The target is a TRASH domain-containing protein from Sulfolobaceae.

Target sequence: MQDPVCKMEVENTTPYRINYRGITYYFCSKGCLDEFKKNLTKYVSPADLNKKIDVKIVYCRPCKYMDRALNLARDILSYFEEVNVELVQGDRGILDIYVNDELVFSRYIEKRFPESEEILKSIGQKLQLARQS

Starting nanobody, numbered sequentially along the chain: QVQLQESGGGLVQPGGSLRLSCTASESLSNALRLGWYRQISGKERELVARIMPLYGTIDYSDSVKGRFTITRDNTKNTVYLQMNSLKRGDTAVYYCNAIIKEYGRFVNIWGQGTQVTVSS

Predicted starting complex, target first:
């Protein structure tokens, strides 16, 4: 494996590694790992930046929305092999869903909970558009 | 629970054709995803072809584009994979897959697989 910062060859057993959008990057040192985290666009190719779709689900933990968020994440991961899901705890009734940092659903705006199918459709349409470009 | 049964596998020479069938025990007309996957010996299971009704696409892996065609017949509850111009690298166990919604939850259903062997 090659360290993307310093270009040195490293073993995949190194403790200095990060997963970004489903790709694991390996580093020779903490310094290279930290530099990578600070400057992702400098070291990650445009093709690798767009290889996977990132979904972020922000959910109100005190509102007990965790099961809803987990079920949605499972449906997304089951339906798409090329999508990553991040779950982020929030509060104050939030349930927000981002696809590649774009907000695609908000409980605050829609005043309801999402159905899995509408979220899957939004993700699929973004995948379809990316393939056409 | 819905059950999937594959058939049509076997031994074929390079350049030959096979048609795989996958028959469901219940209707597939409302399935959220229908597909064929394969497992080449020593590798992880990989996508071959899938139908994505929610946004109206059919996806093929790059290794089979132009050679394989997925179709379905809802009157027979059957999904087909037409495999043309077969290569030795297509040797694998082929699995039928469906994602359906039951009682508000997604259910991911797999068949037991059918062996395809491309050899002279």
């Amino acid at each position: 494996m090659q360290d993307p910062v310093c270009k040195m060859e490293v073993e995949n057993t190194t403790p200095y590694r990060i997963n970004y959008r489903g790709i694991t990057y390996y580093f020779c040192s903490k310094g290279c790992l930290d530099e990578f985290k600070k400057n992702l666009t400098k070291y990650v190719s445009p093709a690798d930046l767009n290889k996977k779709i990132d979904v972020k689900i922000v959910y109100c933990r005190p509102c007990k929305y965790m099961d809803r968020a987990l079920n949605l994440a499972r449906d997304i991961l089951s339906y798409f092999e090329e999508v990553n899901v991040e779950l982020v705890q929030g509060d104050r009734g939030i349930l927000d869903i981002y696809v590649n940092d774009e907000l695609v659903f908000s409980r605050y705006i829609e005043k309801r909970f999402p159905e899995s199918e509408e979220i899957l459709k939004s993700i699929g349409q973004k995948l379809q558009l990316a393939r056409q470009s | 629970q819905v059950q999937l049964q594959e058939s049509g596998g076997g031994l074929v020479q390079p350049g030959g054709s096979l048609r795989l069938s996958c028959t469901a025990s219940e209707s597939l007309s409302n399935a959220l995803r229908l597909g064929w996957y394969r497992q080449i010996s020593g590798k992880e299971r990989e996508l071959v072809a899938r139908i994505m009704p929610l946004y109206g696409t059919i996806d093929y892996s790059d290794s089979v584009k132009g050679r394989f065609t997925i179709t379905r017949d809802n009157t027979k509850n059957t999904v087909y994979l037409q495999m043309n111009s077969l290569k030795r690298g297509d040797t694998a166990v082929y699995y039928c897959n469906a994602i359906i919604k039951e009682y508000g939850r997604f259910v991911n259903i797999w068949g037991q697989g059918t062996q395809v062997t491309v050899s002279s």

All structures and binding outcomes described here come from computation, and none has been measured.

## Candidate 1: R33->A

The CDR1 mutation R33->A is computed to be strongly unfavorable. In the starting binder, R33 lies against target Y79, hydrogen-bonds to its backbone and forms a salt bridge with target E81. Alanine has neither the reach nor the charge for this, and the complex cannot be modelled reliably.

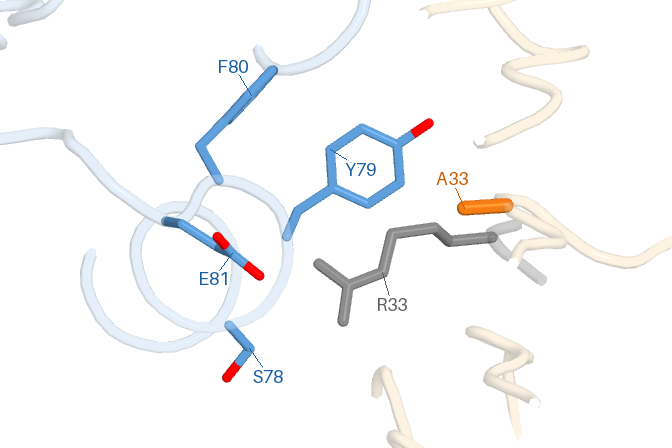
R33->A near target Y79 and E81, with the old side chain in gray, the new one in orange and target residues in blue. Dashes in these pictures mark polar contacts in a single prediction; some don't hold up in repeat predictions, and the text doesn't count them.

## Candidate 2: L54->F

With L54->F in CDR2, the nanobody is predicted to bind worse. Leucine nestles among target Y79, E117 and L120, whereas phenylalanine yields no dependable pose. The rigid ring may fit this space poorly.

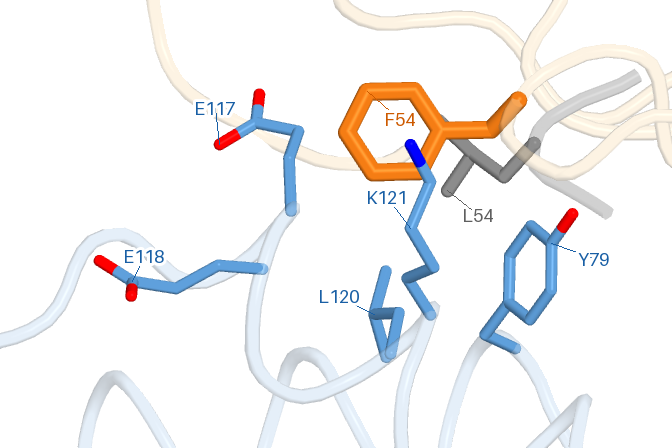
L54->F beside target Y79, E117 and L120.

## Candidate 3: K101->Y

K101->Y, in CDR3, is predicted to bind much worse. The lysine pairs with target E115 and E117. Tyrosine leaves the binding mode uncertain, probably because a neutral ring cannot complement this acidic patch.

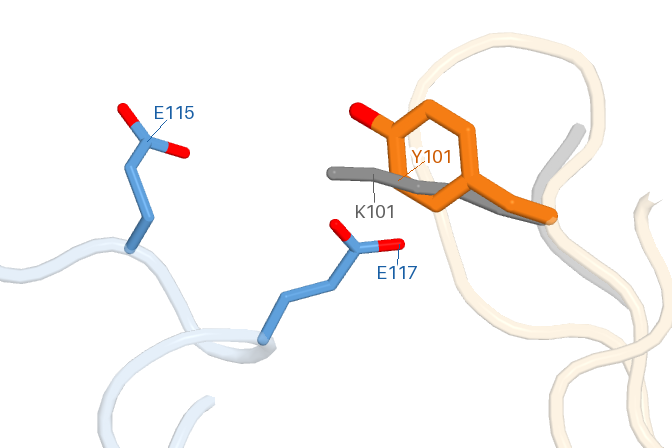
K101->Y near target E115 and E117.

## Candidate 4: R33->F + L54->R

The combination R33->F + L54->R is computed to be highly unfavorable. It removes arginine's polar bonds to target Y79 and E81 and puts a charge where leucine meets target Y79 and L120. No credible pose emerges, and either mutation could be responsible.

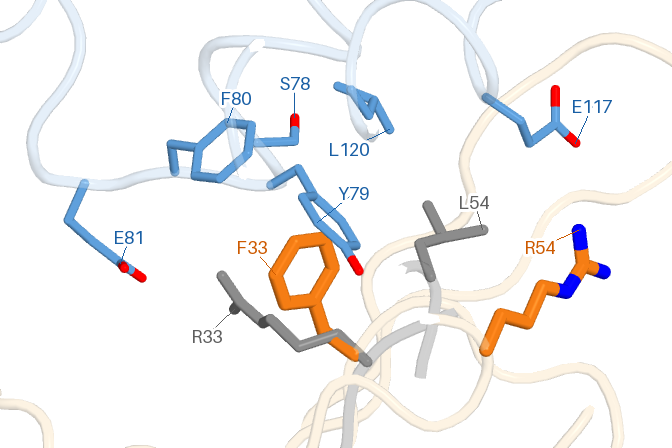
R33->F + L54->R laid onto the parent's pose, near target Y79, E81, E117 and L120.

## Candidate 5: R33->V

Predicted binding is far worse with R33->V, and the binder's placement is unresolved. Valine adds nonpolar bulk relative to alanine, but likewise cannot replace the bonds to target E81 and the Y79 backbone.

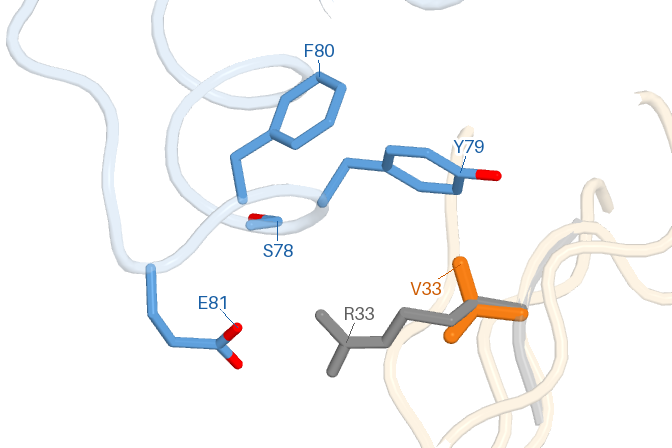
R33->V superimposed on the parent's pose, near target Y79 and E81.

## Candidate 6: Y55->I

The CDR2 mutation Y55->I is computed to be favorable. Isoleucine keeps tyrosine's contacts with target F80 and G124 and also reaches target Y79. Binder M52 gains contact with target F80 and binder L54 with target K121, although binder K101 loses its salt bridge to target E115. The smaller side chain may let the loop settle closer to the helices. This candidate becomes the parent sequence.

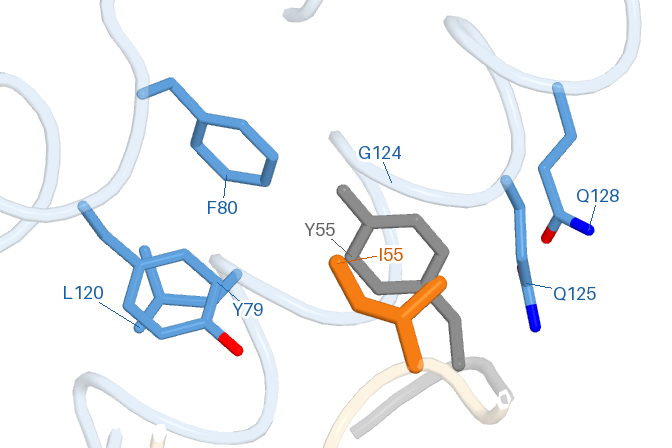
Y55->I among target Y79, F80 and G124.

## Candidate 7: L54->D + I55->L

L54->D + I55->L is predicted to bind worse than the new parent sequence. Aspartate retains none of leucine's contacts consistently, and its charge may be unwelcome beside target E117 and L120. L55 still meets target F80 and G124 but exchanges Y79 for K121. The lost packing at position 54 is a plausible cause, though the mutations are not separated.

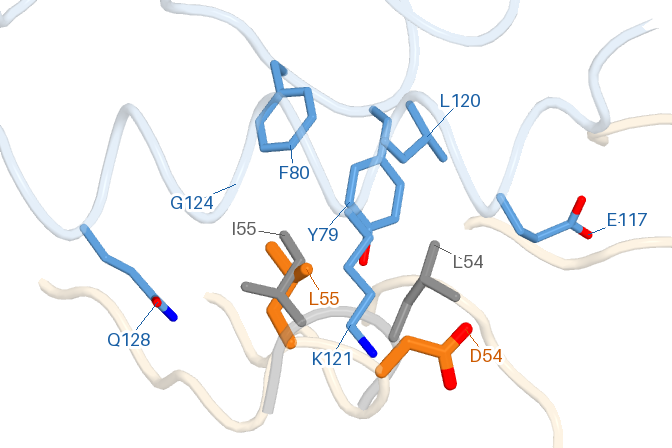
L54->D + I55->L near target Y79, F80, E117, L120, K121 and G124.

## Candidate 8: R33->Y + L54->N

Together, R33->Y + L54->N are computed to be very unfavorable. Both original residues rest against target Y79, and arginine also hydrogen-bonds to its backbone. With both replaced, the model gives no trustworthy arrangement from which to assign their shares.

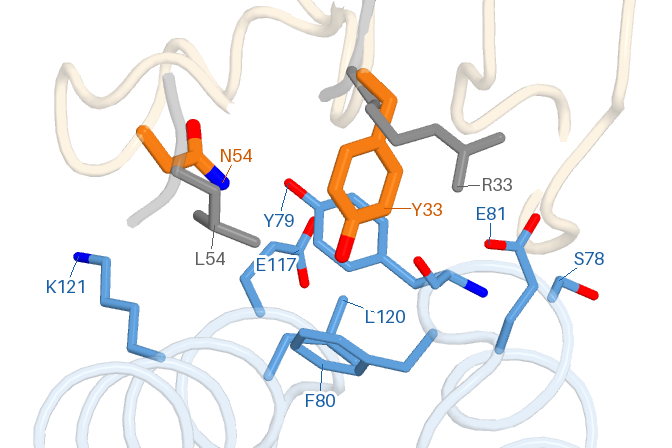
R33->Y + L54->N laid onto the parent's pose, near target Y79, E81, E117 and L120.

## Candidate 9: R33->Y

On its own, R33->Y is predicted to bind much worse, again without a reliable pose. Tyrosine is large and can donate a hydrogen bond, yet it does not substitute for arginine at target Y79. The site appears to need a flexible, positively charged side chain.

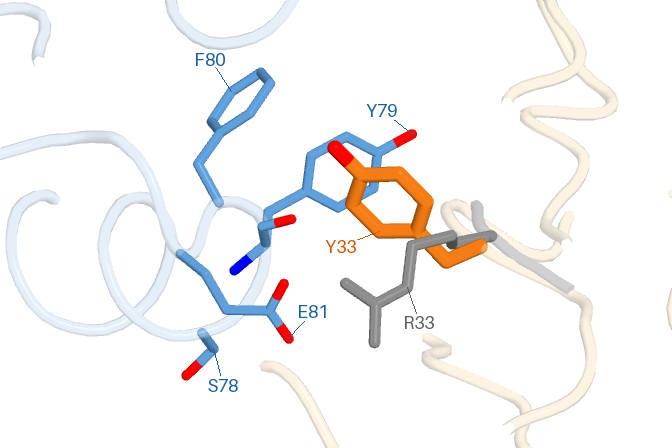
R33->Y overlaid on the parent's pose, near target S78, Y79 and E81.

## Candidate 10: F106->L

In CDR3, F106->L is computed to be neutral. Leucine stays against target D75 and trades contacts with S116 and L120 for one with Y79, suggesting that the phenyl ring is dispensable. The mutation is not carried forward.

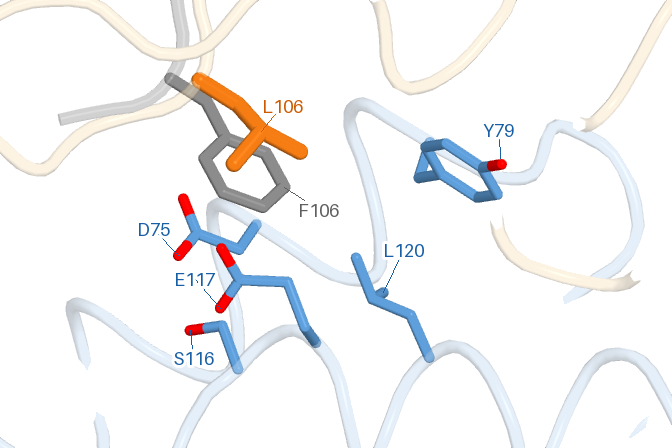
F106->L near target D75, Y79, S116 and L120.

## Candidate 11: M52->L + F106->H

The nanobody is predicted to bind better with M52->L + F106->H. In CDR2, L52 keeps methionine's contact with target Y79 but not F80. H106 stays against target D75 and gives up S116 and L120 while forming a hydrogen bond to E117. Binder R33 also gains a hydrogen bond to the target S78 backbone. A polar ring plausibly suits the acidic surroundings of position 106, but neither mutation can be credited alone. Both enter the parent sequence.

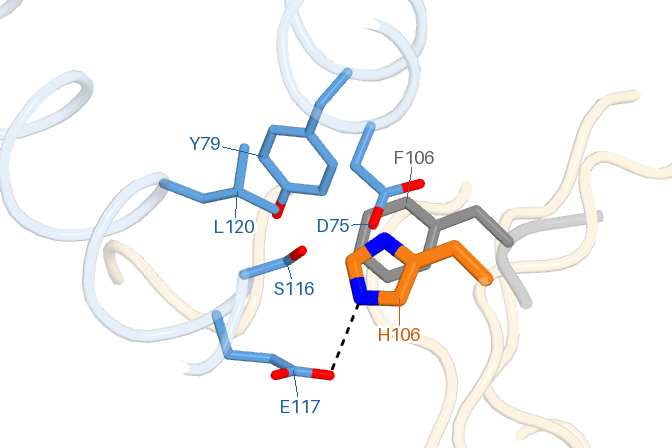
F106->H near target D75, S116, E117 and L120.

## Candidate 12: L32->M + P53->I

Predicted binding is essentially unchanged by L32->M + P53->I, in CDR1 and CDR2 respectively. M32 preserves the backbone hydrogen bond to target Y79 and adds contact with E117, while position 53 only grazes Y79 before and after. Binder L54 gains a backbone hydrogen bond to target Y79, but binder D59 approaches the like-charged target E82. These effects may cancel, and the parent sequence is retained.

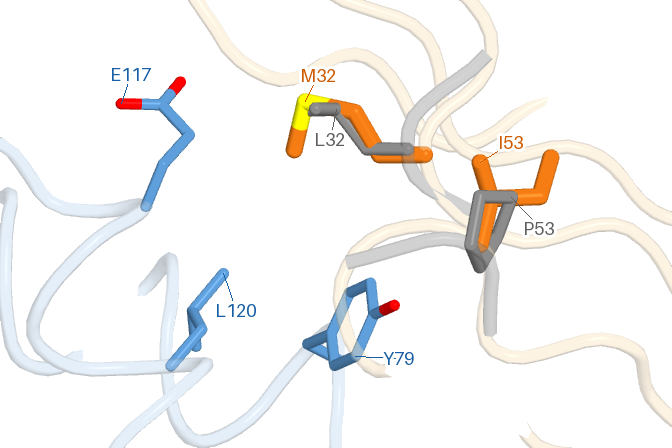
L32->M + P53->I near target Y79, E117 and L120.

## Candidate 13: R33->K

R33->K is computed to be favorable. Lysine keeps the packing against target Y79, the salt bridge with E81 and the hydrogen bond to the S78 backbone, losing the one to Y79. In the binder framework, L47 now meets target E81, while binder R50 no longer pairs with it. Retaining charge and reach likely explains why lysine is tolerated, but the contacts do not clearly explain the gain. The mutation joins the parent sequence.

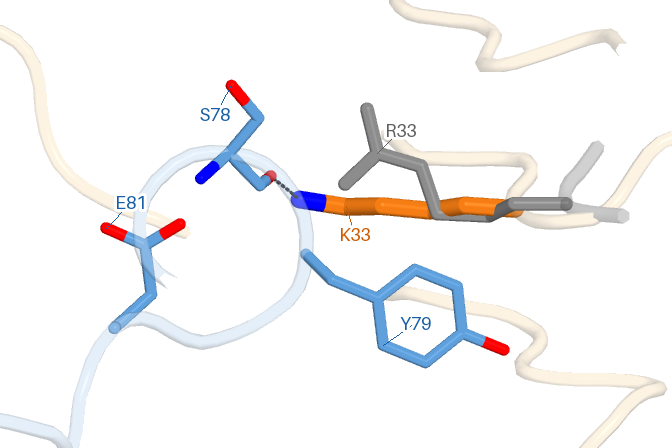
R33->K beside target S78, Y79 and E81.

## Candidate 14: K33->R + H106->L

The pair K33->R + H106->L is predicted to bind worse. Arginine recovers its hydrogen bond to the target Y79 backbone, and binder R50 again pairs with target E81. However, binder L47 and I99 lose contact with target E81 and S78, respectively, and L106 touches target D75 without bonding to E117. Since K33->R reverses a favorable mutation, the decline cannot be assigned to the loss of histidine alone.

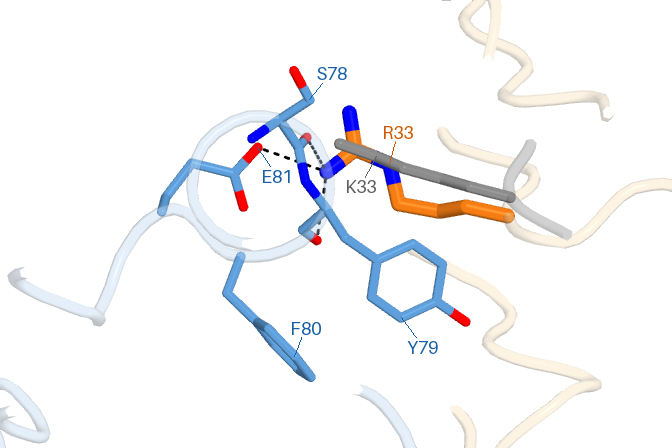
K33->R near target S78, Y79 and E81.

## Candidate 15: L54->N

Introduced alone, L54->N is computed to be strongly unfavorable. Leucine fits against target Y79, E117, L120 and K121, whereas asparagine only brushes Y79, E117 and K121. Binder I55 also loses contact with target Q128. A polar amide seems a poor match for this patch, despite its roughly similar shape.

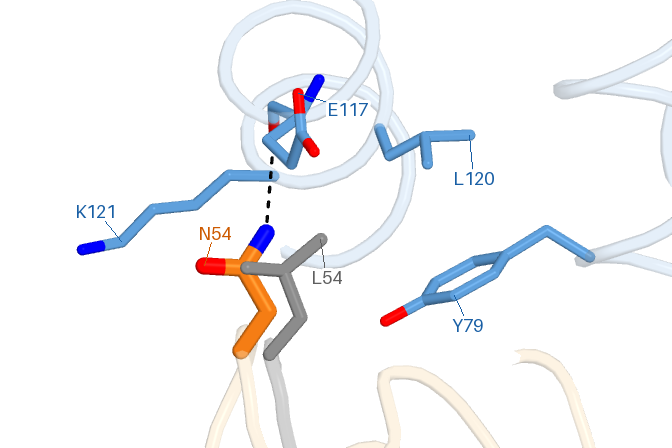
L54->N among target Y79, E117, L120 and K121.

## Candidate 16: L54->I

L54->I is predicted to bind far worse, with no well-defined pose. Isoleucine matches leucine in size and hydrophobicity but branches closer to the backbone. The site formed by target Y79, E117, L120 and K121 therefore appears to select for shape as well as nonpolar character.

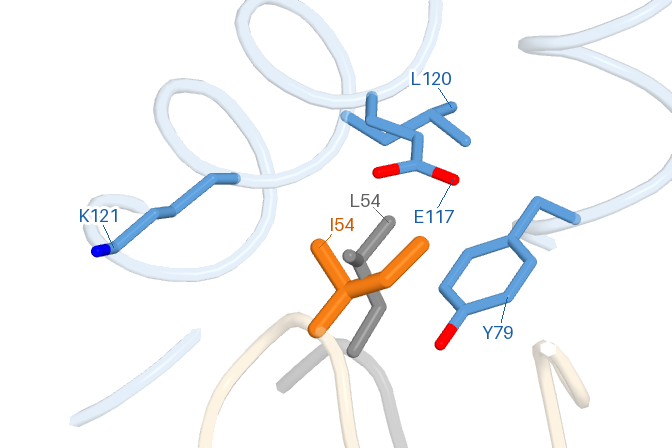
L54->I beside target Y79, E117, L120 and K121.

## Final design and target preferences

The best design is candidate 13, carrying R33->K + M52->L + Y55->I + F106->H. It has a confidently modelled interface and is predicted to bind much better than the starting nanobody.

Final sequence: QVQLQESGGGLVQPGGSLRLSCTASESLSNALKLGWYRQISGKERELVARILPLIGTIDYSDSVKGRFTITRDNTKNTVYLQMNSLKRGDTAVYYCNAIIKEYGRHVNIWGQGTQVTVSS

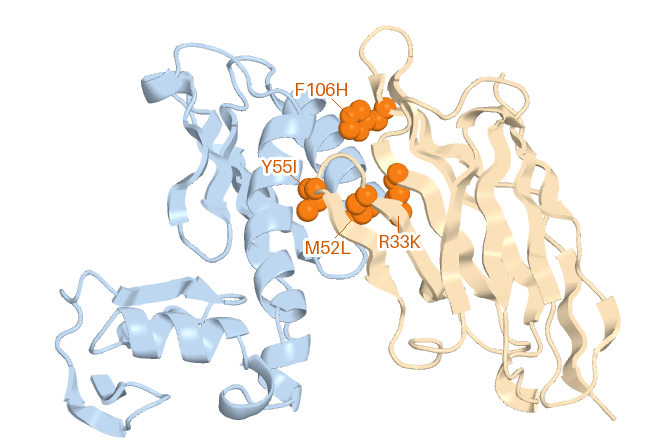
The whole final complex, with the target in pale blue, the binder in pale orange and side chains that differ from the start as orange spheres.

The predictions favor a binder that surrounds target Y79 with aliphatic side chains, here L52, L54, I55 and I99. Position 54 is especially restrictive: every candidate replacing its leucine is predicted to bind worse, even with isoleucine. At position 55, isoleucine is preferred to tyrosine.

Around this core, the predictions favor flexible positive side chains facing the target's glutamates: lysine ahead of arginine at binder position 33 for E81, and lysine at 101 for E117. Position 106 is more tolerant, and histidine there offers a hydrogen bond to target E117, although its benefit is seen only alongside M52->L. Binder Y37, R50 and D59 make polar contacts with target E81, E82 and R131, respectively, but their importance is untested. The substitutions to avoid are small or aromatic neutral residues at 33, tyrosine at 101, and polar, aromatic or beta-branched residues at 54.